# Replacing side chains in a minibinder against Cmr5

The starting design is a 67-residue, three-helix minibinder that lays its first helix across a largely helical face of its target, the CRISPR type III-B/RAMP module-associated protein Cmr5 from Thermoproteaceae. All structures and binding outcomes here are computed from modelled interfaces, not measured.

Target sequence: MPYGSSRFYSNVVQSFRNGDYDAGLRTLAGYRVYRTTSASFRKIYNMIIPVLDKIISSSDADLRNYSRALFRLNVVIEYQKNRSVIDEDLANGIKQALDDIRNAKDPQQARKLAETLRDSLDAFLAYVIYGIKRGEEEWL

Starting design: MKKVSELTKEEKKEYKKLKFEELKLAFKFIRELRGLAGNLEARLKKQLKGSPVFRKIKRRMEKILSN

The two are predicted to dock like this:
């Protein structure tokens, strides 16, 4: 079942998946958050990235071993969303991307989708360091 | 210093372009720093602070806001 609509998913993750990093970064340059802080994002970043790194470096035989880890990450992200410490748009986008990896048709796609999500989260990290824009902040 | 709402349409366009360039540079450095030992964020901040390109971007953004 698809999660709610997500600008992060549609315009950052999917742009990176298609190799259009500039389009995804332009979306992030104007991205707004209302709940997400640098701290709340770094917490989920540090939980997700190690799993993605392992998937990217895994042999074909090992990739089935990560399905449960990906599901657990989805549960954790949903919990953080329900606590209102990350925005629904970001949470739903990350969950959809994690689910895409879990449901990949073959190992090569799983690794590509994991790398895409890792790139997207790295771009968001850059955003939180230098550009996090809360609701009514004055920059565009 | 101006608020963003006080910028002309042309100034807003230039400011947004500079934010994009800032983000792109930071993203590039994160990718270069991935896999190295130590704190990624701390290393990123140090590398950006030492970058002439980053400093030029920041100076141009400050100029727009101080008109």
């Amino acid at each position: 079942m698809p999660y709610g609509s997500s600008r992060f998913y549609s315009n950052v993750v999917q742009s990176f998946r298609n190799g259009d990093y500039d389009a995804g970064l332009r979306t992030l340059a104007g991205y707004r958050v209302y709940r997400t802080t640098s701290a709340s994002f770094r917490k989920i970043y540090n939980m997700i990235i190690p799993v993605l790194d392992k998937i990217i470096s895994s042999s074909d035989a090992d990739l089935r071993n990560y399905s449960r880890a990906l599901f657990r990450l989805n549960v954790v992200i949903e919990y953080q969303k329900n606590r209102s410490v990350i925005d629904e748009d970001l949470a739903n986008g990350i969950k959809q991307a994690l689910d895409d990896i879990r449901n990949a048709k073959d190992p090569q796609q799983a690794r590509k989708l994991a790398e895409t999500l890792r790139d997207s989260l790295d771009a968001f990290l850059a955003y939180v360091i230098y550009g996090i824009k809360r609701g009514e902040e004055e920059w565009l | 210093m101006k608020k963003v709402s006080e910028l002309t349409k042309e100034e807003k366009k230039e400011y947004k372009k500079l934010k994009f360039e800032e983000l792109k540079l930071a993203f590039k450095f994160i990718r270069e720093l991935r896999g190295l030992a130590g704190n990624l964020e701390a290393r990123l901040k140090k590398q950006l602070k030492g970058s002439p390109v980053f400093r030029k971007i920041k100076r141009r953004m400050e100029k727009i806001l101080s008109n």

On binder helix 1, F20, L23, F27 and I30 form a nonpolar stripe against a target surface that includes F16, L25, A123 and A126. Salt bridges flank it, from binder K24 to target D22 and from binder R34 to target D53 and D122. Helices 2 and 3 reach target I129 and Y130, while the binder's N-terminal loop meets the target's C-terminal tail.

## Candidate 1: R34Y

Binder R34, in the loop after helix 1, pairs with target D53 and D122 and hydrogen bonds to Y45, although it lies near the target's positive R118. The predicted grip of the R34Y variant loosens, so the starting design remains the running best.

The tyrosine touches target I49, R118 and D122 and hydrogen bonds to D53, but a neutral ring cannot form salt bridges. Pairing with the acids probably matters more than escaping the nearby positive charge.

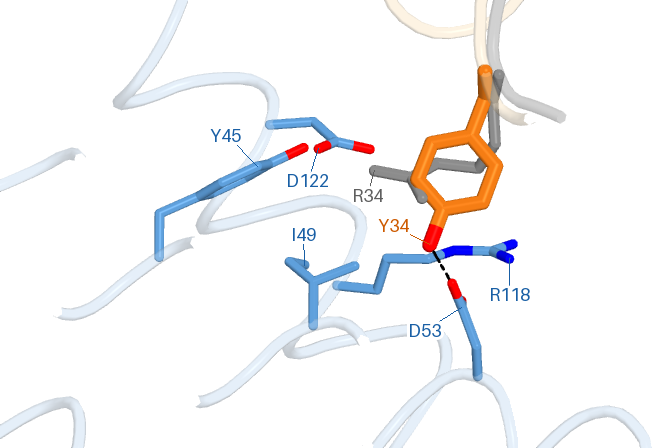
R34Y, with the old side chain gray, the new one orange, and target Y45, D53, R118 and D122 blue. Dashes in these pictures mark polar contacts in a single prediction; the text goes by what most predictions agree on, which may be fewer bonds.

## Candidate 2: V4R+L40D

Binder V4 rests against the target's tail at E138, W139 and L140, while L40 on helix 2 grazes target Y45 and L125. When V4R+L40D is applied, binding should persist essentially unchanged, and the pair is not kept.

R4 still touches target W139 and L140, D40 brushes target R42, and binder R31 gains a salt bridge to target D119. Neither new charge forms a salt bridge itself, which may explain the lack of benefit.

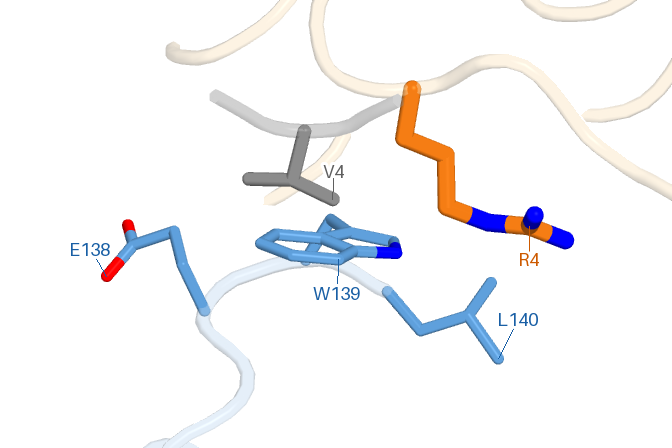
V4R beside target E138, W139 and L140.

## Candidate 3: V4H+K16V

Binder V4 lies against the target's tail, whereas K16 on helix 1 has no stable partner. Swapped into the running best, V4H+K16V severely impairs predicted binding and is dropped.

The variant cannot be placed reliably on the target, so no contacts explain the loss. Valine's branched side chain suits helices poorly, but either replacement could be responsible.

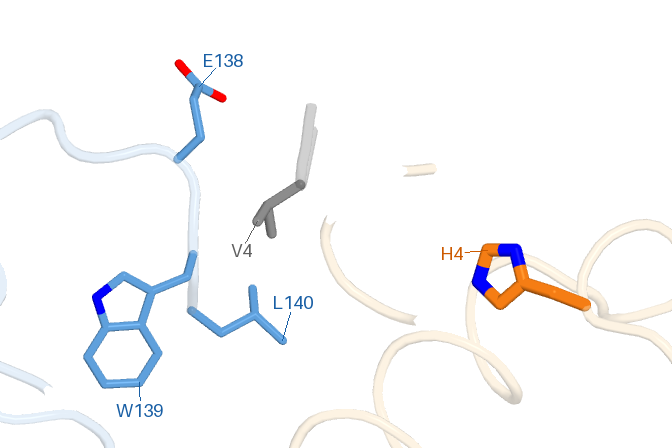
V4H, laid onto the earlier pose, near target E138, W139 and L140.

## Candidate 4: K3R+K19R

Binder loop residue K3 touches target E138, and K19 on helix 1 contacts target W139 and hydrogen bonds to the Y130 backbone. The modelled grip of K3R+K19R neither tightens nor loosens appreciably, so both lysines stay.

R3 only skims the tail. R19 adds a hydrogen bond to the backbone of target G131, but leaves W139 and sits near the target's positive K133. These gains and costs plausibly cancel.

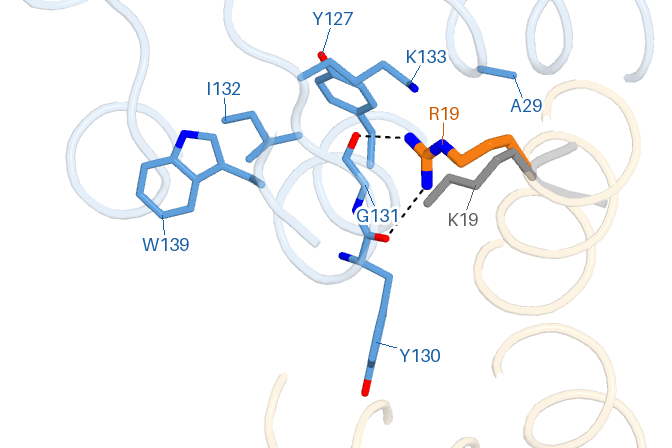
K19R among target Y130, G131, K133 and W139.

## Candidate 5: I30R

Binder I30 ends the nonpolar stripe, nestled against target D122, L125 and A126. With I30R applied, contact with the target is expected to weaken, and isoleucine stays.

R30 bonds to target Y45 and D122 but gives up L125 and A126. Meanwhile, binder R34 loses target Y45 and D53 and picks up D119. The two arginines appear to compete, showing how an attractive new bond can displace an established network.

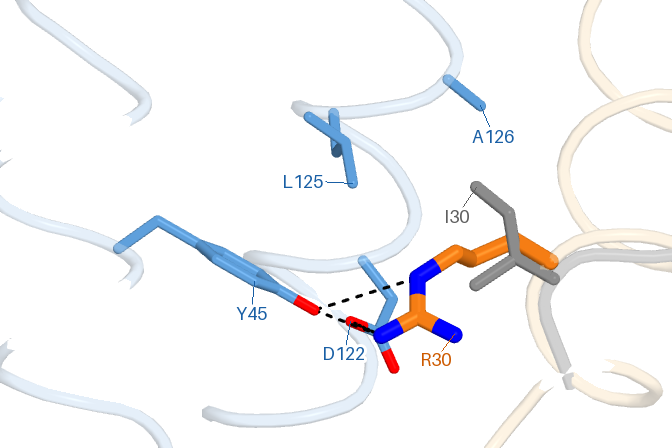
I30R with target Y45, D122, L125 and A126.

## Candidate 6: L44W+F54Y

Binder L44 on helix 2 leans on target I129, and F54 on helix 3 meets target Y130. Introduced into the running best, L44W+F54Y impairs computed binding and is set aside.

W44 reaches target A126 as well as I129, but Y54 scarcely meets Y130, and binder K19 loses its hydrogen bond to that residue's backbone. The added bulk may disturb the fit here, though neither replacement can be blamed individually.

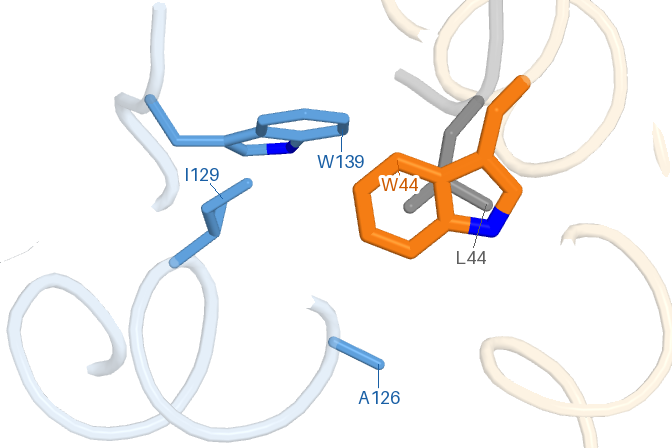
L44W near target A126, I129 and W139.

## Candidate 7: I30S+L44R

Binder I30 covers target D122, L125 and A126, and binder L44 covers neighboring I129. The predicted grip of I30S+L44R loosens sharply, and the pair is discarded.

No dependable bound arrangement emerges. A likely reason is that small, polar serine and charged arginine together remove too much nonpolar cover from this target helix.

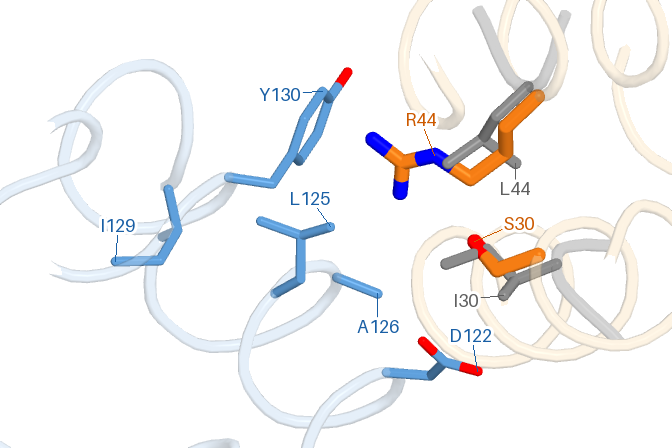
I30S+L44R with target D122, L125, A126 and I129.

## Candidate 8: A26P+R34D

Binder A26, within helix 1, lightly touches target A126, while binder R34 bridges target D53 and D122. When A26P+R34D is applied, binding should weaken greatly, so neither is retained.

The binder's placement becomes uncertain, and chemistry suggests two possible causes. Proline interrupts a helix's backbone hydrogen bonds, and aspartate brings negative charge toward the target's acids.

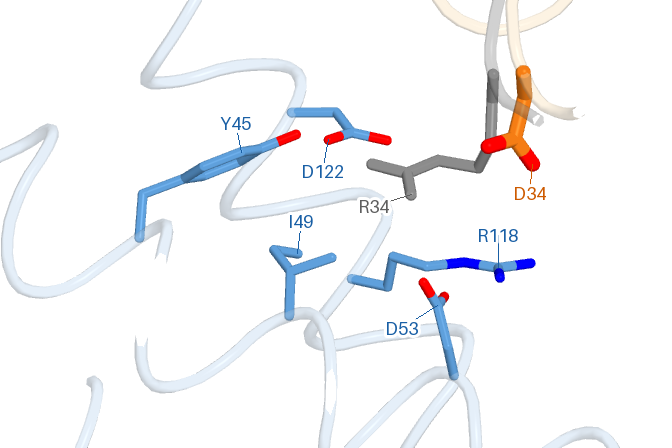
R34D, laid onto the earlier pose, near target Y45, D53, R118 and D122.

## Candidate 9: K16R+E21L

Neither K16 nor E21, both on binder helix 1, touches the target consistently. Swapped in, K16R+E21L boosts predicted binding and becomes the running best.

R16 just reaches target A29 and L140, and L21 still has no steady partner, so the contacts explain little. Both new residues favor helices and might steady helix 1, but their contributions cannot be separated.

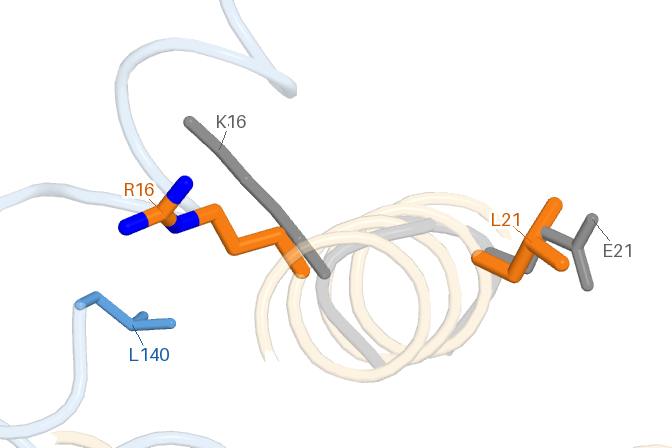
K16R+E21L with target L140.

## Candidate 10: L23F+F27L

In the middle of the stripe, binder L23 fits against target L28, A29, A126 and Y127. Binder F27 spans target F16, Y21, L25, D119, D122 and A123. The computed grip of L23F+F27L loosens drastically, and the exchange is rejected.

The binder adopts a different pose, with F23 on target F16 and L25, and L27 keeping only target D119, D122 and A123. The binder's composition is unchanged, so the loss suggests that shape matters at these sites beyond hydrophobicity alone.

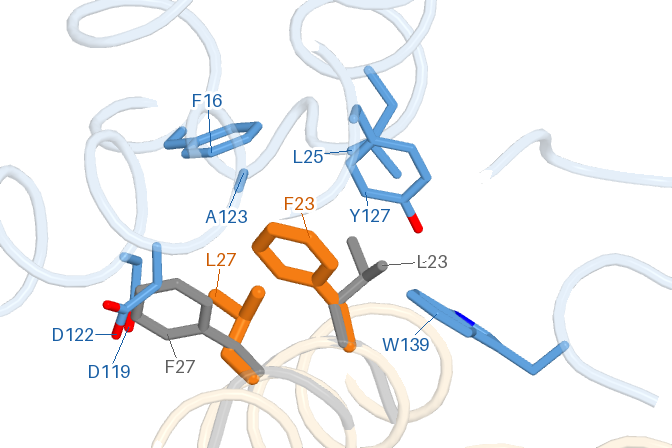
L23F+F27L, with the old binder laid onto the new pose, near target F16, L25, D119, D122 and A123.

## Candidate 11: E22S+E41I

Binder E22 on helix 1 lies against target Y130. Binder E41 on helix 2 touches target I129 and forms a salt bridge with R42. With E22S+E41I applied, contact should weaken severely, so both glutamates stay for this round.

There is no trustworthy pose to inspect. Isoleucine cannot pair with target R42, and serine offers Y130 less surface, so either could contribute.

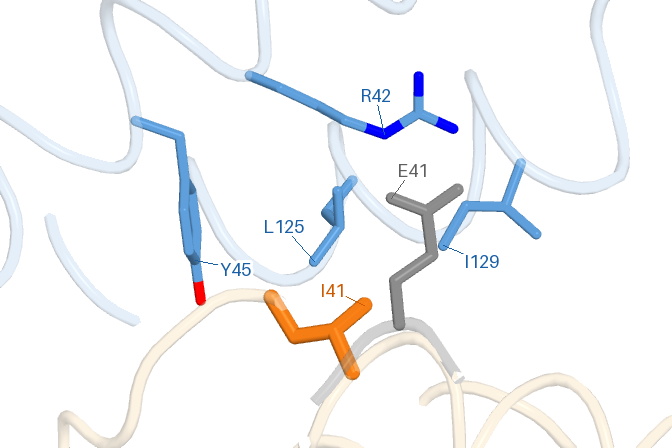
E41I, laid onto the earlier pose, beside target R42, Y45, L125 and I129.

## Candidate 12: K2W

Binder K2 sits in the N-terminal loop without a lasting target contact. Placed in the running best, K2W greatly impairs modelled binding and is not kept.

The tryptophan finds no steady partner either, yet the pose shifts. Local contacts do not explain this result, a reminder that a position outside the interface is not automatically free to change.

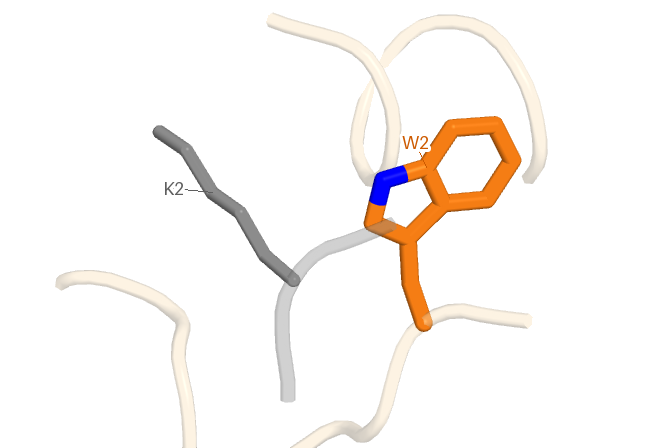
K2W, with the old binder laid onto the new pose and no target residue close enough to draw.

## Candidate 13: R31K+L48M

Binder R31 on helix 1 grazes target Y21 and D119, and L48 on helix 2 rests on target Y130. The predicted grip of R31K+L48M tightens, and both join K16R+E21L in the running best.

The contacts hardly change: K31 brushes target D119, and M48 still meets Y130. Flexible methionine may fit the ring more comfortably, but this pair does not isolate its effect.

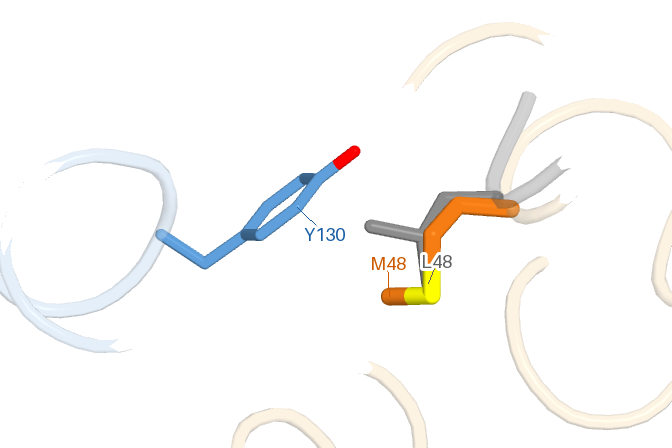
L48M beside target Y130.

## Candidate 14: K31R+R55F

Binder K31 is in marginal contact with target D119, and R55 on helix 3 has no regular partner. When K31R+R55F is applied, binding should stay about the same, so the running best stands.

The restored arginine forms a salt bridge with target D119, while F55 makes no steady contact. Position 31 seems to accept either positive residue, although R55F could mask a difference.

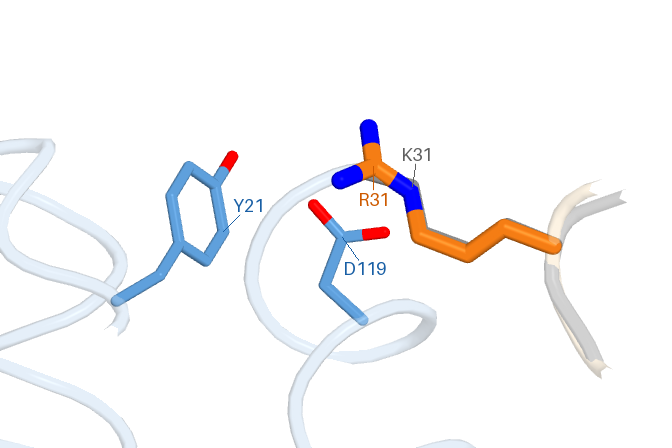
K31R near target Y21 and D119.

## Candidate 15: E22Y

Binder E22 lies against target Y130 without forming a salt bridge. Swapped into the running best, E22Y boosts predicted binding and is carried forward.

Y22 contacts target A126 and Y130 and hydrogen bonds to the A126 backbone. Tyrosine probably suits this site because it combines a broad ring with a hydrogen bond donor. The pose also shifts: binder R16 reaches target G30, and binder K31 pairs with target D119, while binder K19 loses its bond to the Y130 backbone. The gain belongs to this replacement, though some of it may come through the rearrangement.

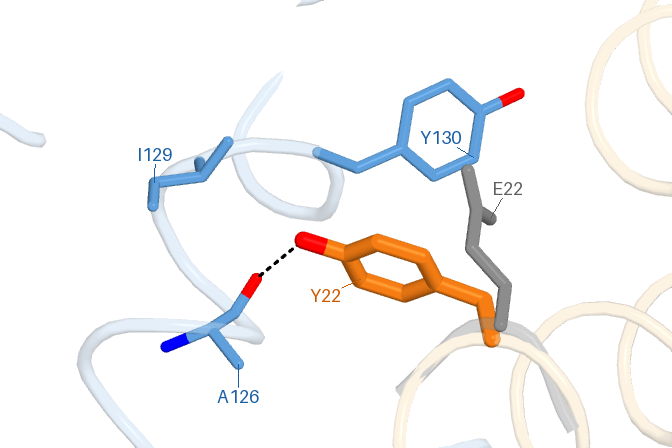
E22Y with target A126, I129 and Y130.

## Candidate 16: L36V+K45H

Binder loop residue L36 has no steady target contact. K45 on helix 2 lies along target I129 and L140, close to the target's positive R42. The modelled grip of L36V+K45H loosens, and the pair is dropped.

V36 also lacks a partner, while H45 moves to target Y130 in a shifted pose. Binder Y22 and M48 gain contacts with Y130, but binder M61 loses it, and binder E41 leaves target L125. The lost packing may outweigh any relief from charge repulsion.

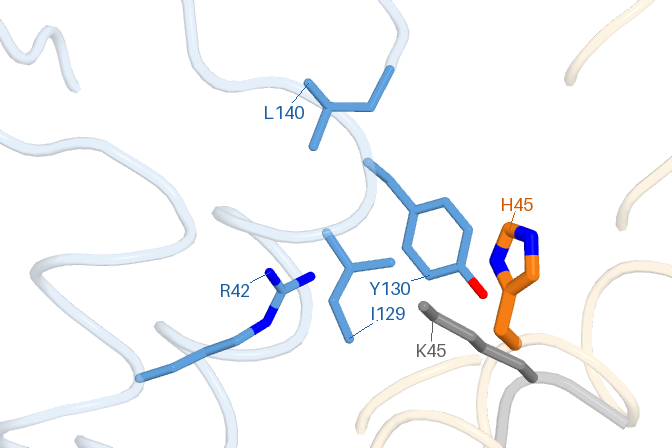
K45H among target R42, I129, Y130 and L140.

## The final design

The overall best is candidate 15, carrying K16R+E21L+E22Y+R31K+L48M. It is predicted to bind far better than the starting design, and its interface is modelled with confidence.

Final sequence: MKKVSELTKEEKKEYRKLKFLYLKLAFKFIKELRGLAGNLEARLKKQMKGSPVFRKIKRRMEKILSN

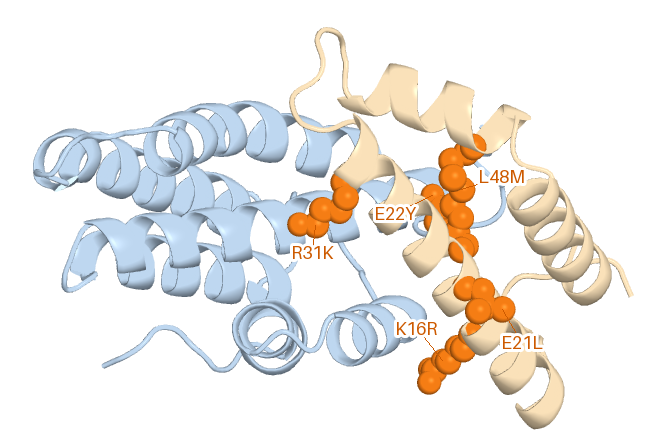
The final complex, with the target pale blue, the binder pale orange, and side chains that differ from the start as orange spheres.

## What this target wants from a binder

The predictions favor a nonpolar stripe on binder helix 1, with aromatic F20 and F27 and aliphatic L23 and I30, covering the target around L25 and A126. Beside it, they favor tyrosine at binder position 22, lying against target Y130 and bonding to the A126 backbone.

Around this core, the favored design matches charges. Binder R34 engages target D53 and D122, binder K24 and K31 meet target D22 and D119 respectively, and binder E41 meets target R42. Helices 2 and 3 add nonpolar cover for target I129, Y130 and the tail. K16R+E21L and R31K+L48M are supported only as pairs.

The predictions disfavor trading away binder R34, crowding it with arginine at position 30, exchanging the shapes at 23 and 27, and placing tryptophan at 2. Paired replacements also suggest caution with proline in helix 1, removal of the acid at 41, bulk or charge at 44, and histidine at 45. Each new contact is best weighed against those it displaces.